# Substitutions in a minibinder against a Bacillaceae amidase

The target is a permuted papain-like amidase of the YaeF/Yiix C92 family, from Bacillaceae.

Target sequence: MIVGDIIVVSGKSLISKIIQKVAGSKWTHVALYIGGGYIIEIDWNTKSSIVREKYSISNLECMVLRNKNALTKEQQDIIISTAVSYQRKGFRYDWLRLISLYLKSKFPNNKLIDKLDRRNKFICTELVDEILKEAGIDLFPNQGGDIFPHDYLACEQLIALNKVKWSSYKKAN

Starting binder sequence: QMSKKEKRNKKVFLKLALKTKELAKNGDKEKAQKAAKLFFAIGEFGIDEYAAKFGFSEDFLKILDEVEDYPDDF

Folding the sequences together gives this model.
């Protein structure tokens, strides 16, 4: 793995099952590789955090994606510095937005959805997208709505990589 | 047609979403997180099924008691 690689994960937790229903996909989480065996991610129970890469040794289904255009050293340096900054800021997961999306899936016309606060926090997909944008990499320039984990797999700027312990996956189907 | 019990359970579920937002805005982040966990758990299982399978902890019972007092403006 190299700096800028994206890990897309199919989780099995209760929150993962909620995300699957909201997104209509088995893919529930994303993380960004920042080098040295480390990733940056945000999960439901954590702040934005740099942690040791853990998905390659997990029993979870994962895909590793890489930009078709090789990242410059400057872009990789910006990814790392932005990740360190976001860990310091300690952004929290936007579970109020997840609650809103879940209510919309169960009760699409309920006025309660409009009362929920849905601003100025991150979910896992937005954290990765914002870090890449700081490096001048805009994967979803025309997307006006929410970014879901499966949107990364459909992104034409990215290619799927083979991993030693995971099956090969090419951008097909 | 929803029964009287199902209507109450739906109100509790919706009030729990609003209570979670209130707790988060008031800076009670740990209790807000517990309320959100309860919201998703009873959203997936249903209140009665969750209670039958797992029971409610003292923390969850306190949150449910407080939810009953939350306004019915939805």
């Amino acid at each position: 793995m190299i700096v800028g690689d994206i890990i897309v994960v199919s989780g099995k937790s209760l929150i993962s099952k909620i995300i699957q229903k909201v997104a209509g996909s088995k893919w529930t989480h994303v993380a960004l590789y920042i080098g040295g065996g480390y990733i940056i991610e945000i999960d439901w129970n954590t702040k934005s955090s740099i942690v040791r890469e853990k998905y390659s040794i997990s029993n979870l289904e994962c895909m590793v994606l890489r930009n078709k255009n090789a990242l410059t050293k400057e872009q990789q340096d910006i990814i790392i510095s932005t990740a360190v900054s976001y860990q310091r800021k300690g952004f929290r997961y936007d579970w109020l937005r997840l609650i809103s999306l879940y209510l919309k899936s169960k009760f699409p016309n309920n006025k309660l959805i409009d009362k929920l606060d849905r601003r100025n926090k991150f979910i896992c997909t937005e954290l990765v997208d914002e870090i890449l944008k700081e490096a001048g990499i805009d994967l979803f320039p025309n997307q006006g709505g929410d970014i879901f984990p499966h949107d990364y797999l459909a992104c034409e700027q990215l290619i799927a990589l083979n991993k030693v312990k995971w099956s090969s996956y090419k951008k097909a189907n | 047609q929803m029964s009287k019990k199902e209507k109450r359970n739906k109100k509790v579920f919706l009030k729990l979403a609003l209570k979670t937002k209130e707790l988060a805005k008031n800076g009670d982040k740990e209790k807000a997180q517990k309320a959100a966990k309860l919201f998703f758990a009873i959203g997936e299982f249903g209140i009665d099924e969750y209670a039958a399978k797992f029971g409610f902890s003292e923390d969850f019972l306190k949150i449910l008691d407080e939810v009953e007092d939350y306004p019915d403006d939805f």

All structures and binding effects described here are computed predictions, not laboratory measurements.

Step 1. E44G, in the binder's second helix, ranks far worse than the starting design. The glutamate lies against target L14, I18, K21 and Y102, forming a salt bridge with the lysine and a hydrogen bond with the tyrosine. The glycine variant cannot be placed reliably on the target. Glycine has no side chain to make these contacts and may also loosen the helix. The starting sequence remains the working design.

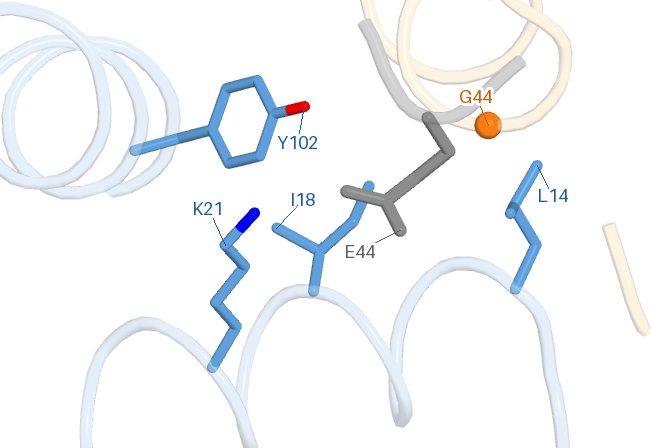
E44G beside target L14, I18, K21 and Y102, with the old side chain in gray, the new one in orange and target residues in blue. These views use one predicted model apiece and draw its polar contacts as dashes; the description keeps to bonds found in a majority of the models.

Step 2. E44I is predicted to bind worse than the working design, and E44 stays. Isoleucine could in principle meet the nonpolar target residues L14 and I18, but it cannot replace the salt bridge or the hydrogen bond, and the modelled complex is again uncertain. The two substitutions together suggest that nonpolar bulk supplies only part of what glutamate offers here.

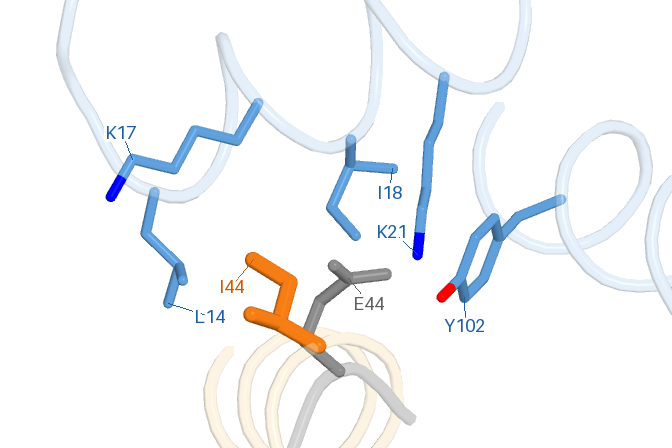
E44I with target L14, K17, I18, K21 and Y102.

Step 3. With G43Y, one residue earlier in the helix, the design is far inferior by the score. G43 hydrogen-bonds through its backbone to target Y102 and K106, whereas the tyrosine variant has no dependable binding geometry. A large ring probably prevents the close approach that those bonds require. Glycine is retained.

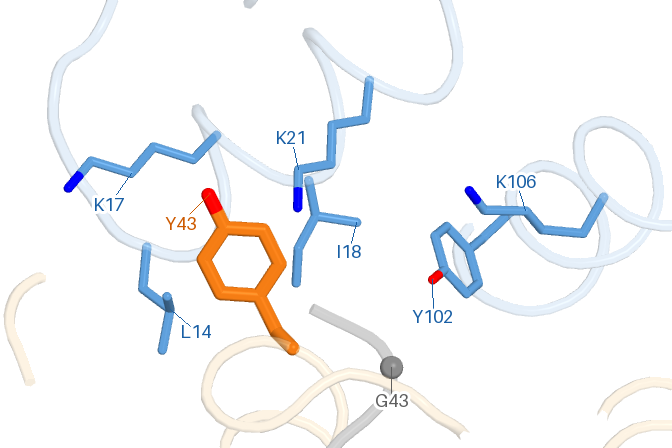
G43Y among target L14, I18, K21, Y102 and K106.

Step 4. L18K, in the binder's first helix, ranks worse and is set aside. The leucine makes a hydrophobic contact with target L112. The variant's placement is too uncertain to show what lysine does instead, but a charged group is plausibly a poor partner for that nonpolar side chain.

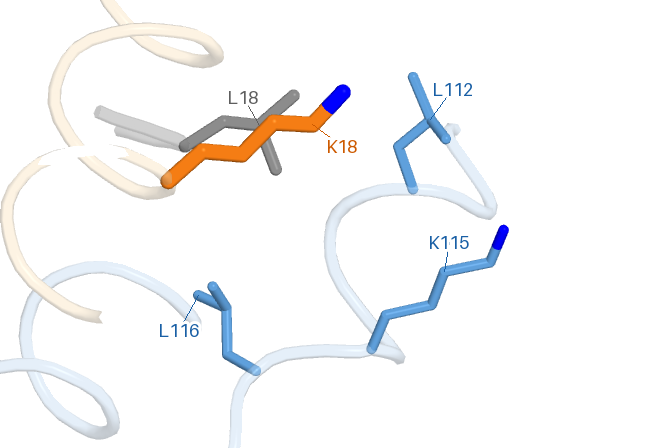
L18K near target L112, K115 and L116.

Step 5. L14K, a helical turn away on the binder, is predicted to bind worse. Binder L14 rests against target F107 and L112, and with lysine in its place no trustworthy arrangement emerges. The likely cost is that of drawing a charge out of water and onto a hydrophobic patch. The working design keeps its leucine.

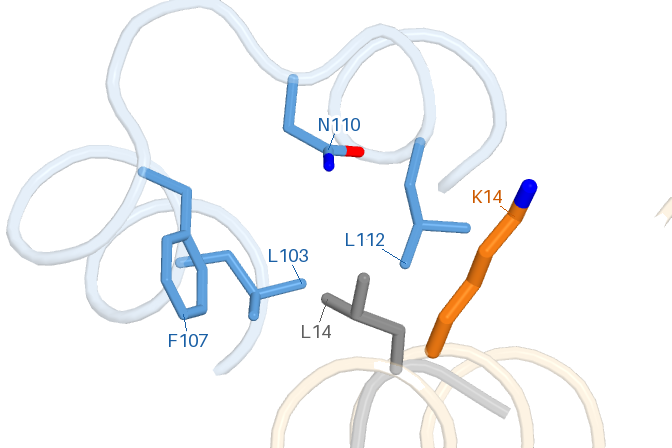
L14K, laid onto the earlier design's pose, with target L103, F107, N110 and L112.

Step 6. K29L, in the second helix, is superior by the score. The lysine lies against target R92, bringing positive charges close together. Leucine keeps the contact without the charge, so relief of repulsion is a reasonable explanation. Elsewhere, binder Q33 trades its hydrogen bond to target N45 for simple packing, binder E44 gains a backbone hydrogen bond with target Y102, and binder K21 loses contact with target D117. K29L enters the working design.

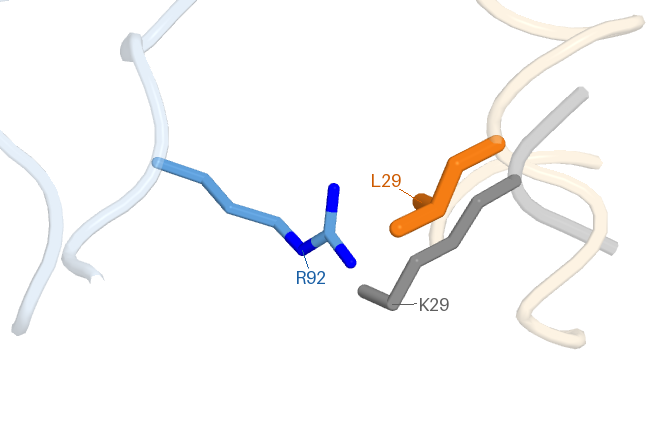
K29L next to target R92.

Step 7. F39V, also in the second helix, ranks far worse than the new working design. The phenylalanine ring sits against target I99 and Y102, while the valine variant cannot be positioned with any certainty. Valine is probably too short to cover this hydrophobic surface, and its branching near the backbone is less suited to a helix. F39 stays.

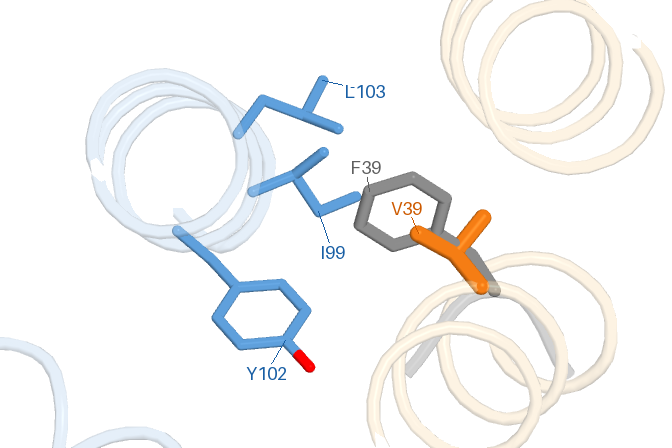
F39V facing target I99, Y102 and L103.

Step 8. K37Y gives a design that is predicted to bind better. At this second-helix position lysine contacts target W44, and tyrosine reaches both W44 and target L14. The broad ring seems a better match for these aromatic and aliphatic neighbors. Binder K21 also gains a salt bridge with target D117 while leaving L116, binder D73 gains a backbone hydrogen bond with target K115, and binder F13 parts from target K106. K37Y is carried forward with K29L.

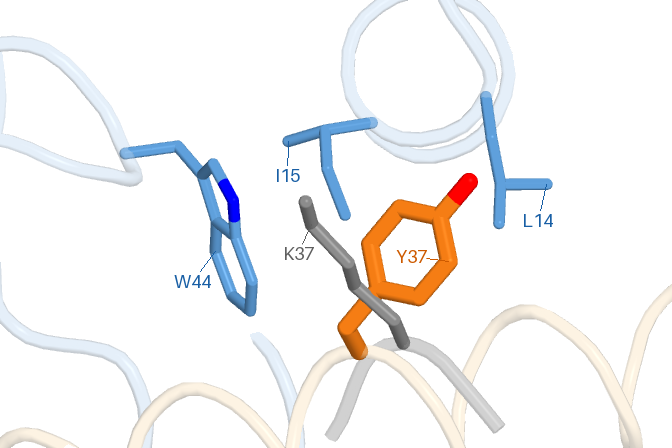
K37Y with target L14, I15 and W44.

Step 9. D73W, in the loop at the binder's C-terminus, is inferior by the score and is not kept. The aspartate's backbone hydrogen bond with target K115 gives way to a contact between tryptophan and target L112. Binder K21 loses target L96 and its salt bridge to D117 but regains L116, and binder F13 again meets target K106. A small acidic residue may suit the surroundings of target K115 better than a bulky ring, although so many shifts leave the cause open.

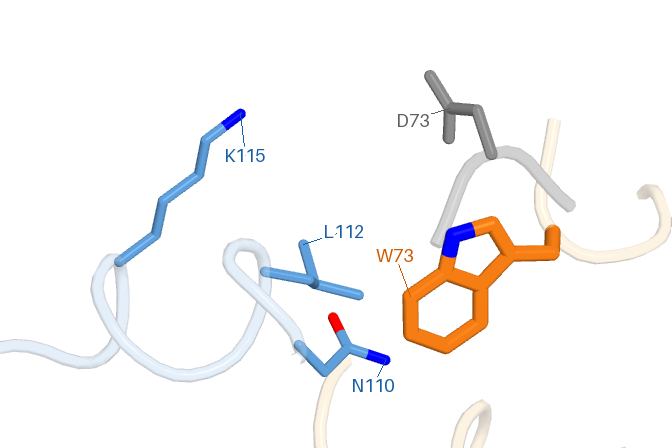
D73W near target N110, L112 and K115.

Step 10. F45Y, in the second helix, ranks about the same, so F45 remains. Either ring only grazes target L14, and the added hydroxyl finds no partner on the target. Binder K21 exchanges its salt bridge to target D117 for contact with L116, and binder D73 loses its backbone hydrogen bond with target K115. The level outcome suggests that neither polar link is essential.

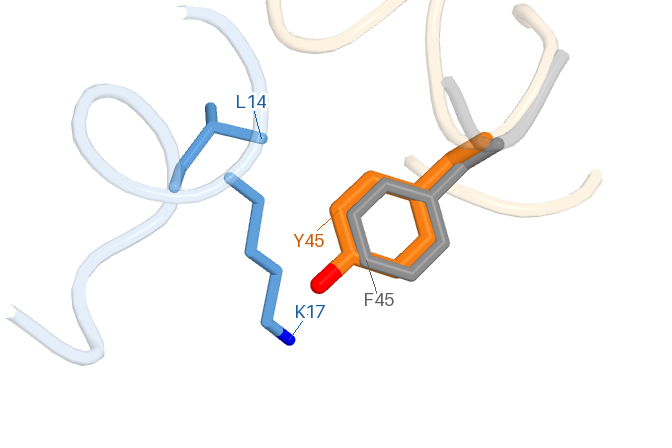
F45Y beside target L14 and K17.

Step 11. F13M, in the first helix, ranks better. Phenylalanine contacts target Y102, L103 and F107, and methionine keeps Y102 and F107. The neighboring binder L14 now reaches target L103 and N110, so the slimmer, more flexible side chain may let the helix settle more snugly. Binder K21 and D73 shift just as they do in step 10, which makes those changes an unlikely source of the gain. F13M joins K29L and K37Y in the working design.

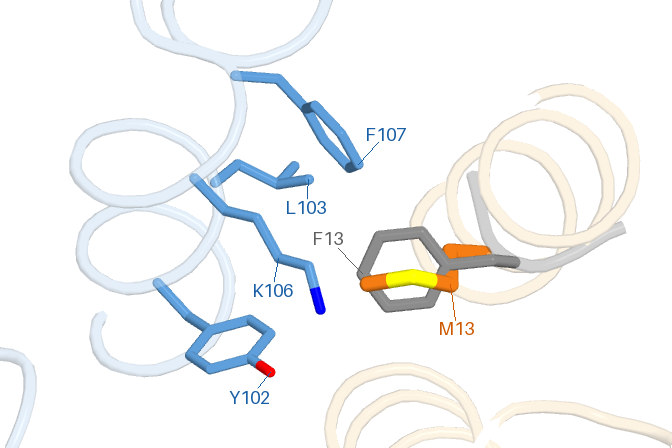
F13M among target Y102, L103, K106 and F107.

Step 12. With K10I, earlier in the same helix, the design is predicted to bind far worse. Both residues touch target F107, but the surrounding contacts thin out: binder M13 loses target F107, and binder L14 loses target L103 and N110. The short, branched isoleucine may disturb how this stretch of helix is seated, and the lost charge may also matter. K10 is retained.

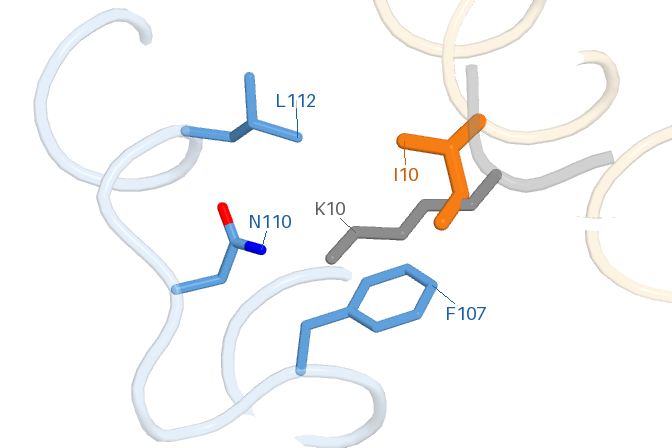
K10I with target F107, N110 and L112.

Step 13. K10R is about equal to the working design by the score, and lysine stays. Arginine meets target F107 as lysine does, and no other contact changes. Set beside the isoleucine result, this points to a preference for a long, flexible, positive side chain, though it does not separate the effect of shape from that of charge.

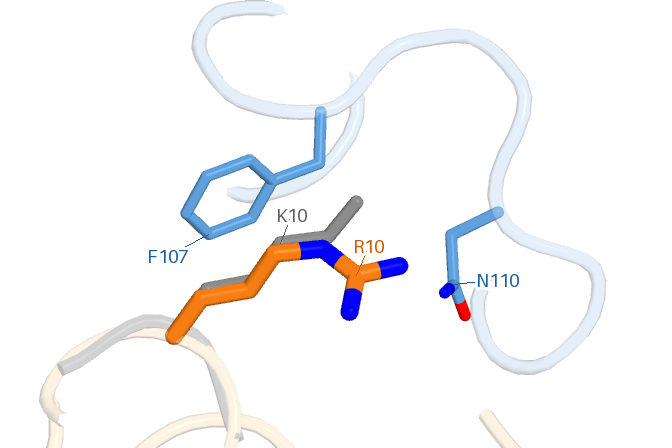
K10R beside target F107 and N110.

Step 14. Q33M, in the second helix, leaves the ranking essentially unchanged and is not adopted. Glutamine and methionine both lie against target W44, N45 and W95. The side chains are similar in length, so filling this space appears to matter more than having a polar amide.

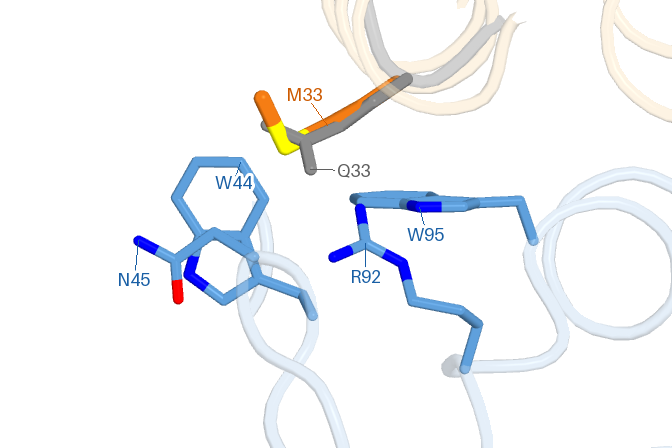
Q33M among target W44, N45, R92 and W95.

Step 15. A17W, in the first helix, is far inferior by the score, and A17 is kept. Alanine only brushes target L96, I99, L112 and L116. Tryptophan presses against target I99, L103 and L116, but binder L14 loses its contacts with target L103, N110 and L112. The large ring probably acts as a wedge, making its own contacts at its neighbor's expense.

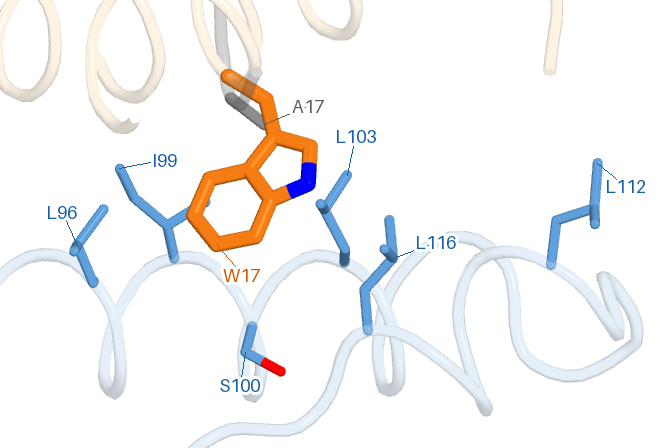
A17W with target L96, I99, L103, L112 and L116.

The best design of the series carries F13M/K29L/K37Y. It ranks far better than the start, and its interface is predicted with confidence.

Final binder sequence: QMSKKEKRNKKVMLKLALKTKELAKNGDLEKAQKAAYLFFAIGEFGIDEYAAKFGFSEDFLKILDEVEDYPDDF

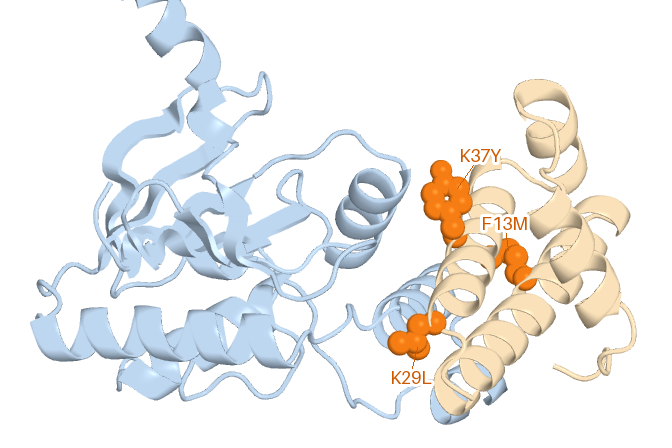
The whole final complex, with the target in pale blue, the binder in pale orange and the side chains of F13M/K29L/K37Y as orange spheres.

Against this target, the predictions favor two helices covering a largely hydrophobic surface, supported by specific polar contacts. On the binder's second helix, F39 provides a large ring against target I99, Y102 and L103, and Y37 provides another against target L14, I15 and W44. Binder F40, which is not varied here, spans target I15, I18, W44, L98, I99 and Y102. Glycine is favored at binder position 43, where the backbone approaches target Y102 and K106, and glutamate at 44, opposite target K21 and Y102. Binder position 33 accepts glutamine or methionine, and position 29 does better with neutral leucine than with lysine. In the final model, that leucine lies against target W95 while binder E30 forms a salt bridge with target R92.

On the binder's first helix, the predictions favor lysine or arginine at 10 beside target F107, flexible methionine at 13 against target Y102 and F107, leucine at 14 against target L103, N110 and L112, and a small residue at 17. The binder changes they disfavor are lysine in place of L14 or L18, isoleucine at 10, a large ring at 17, 43 or 73, a short side chain at 39, and loss of the glutamate at 44.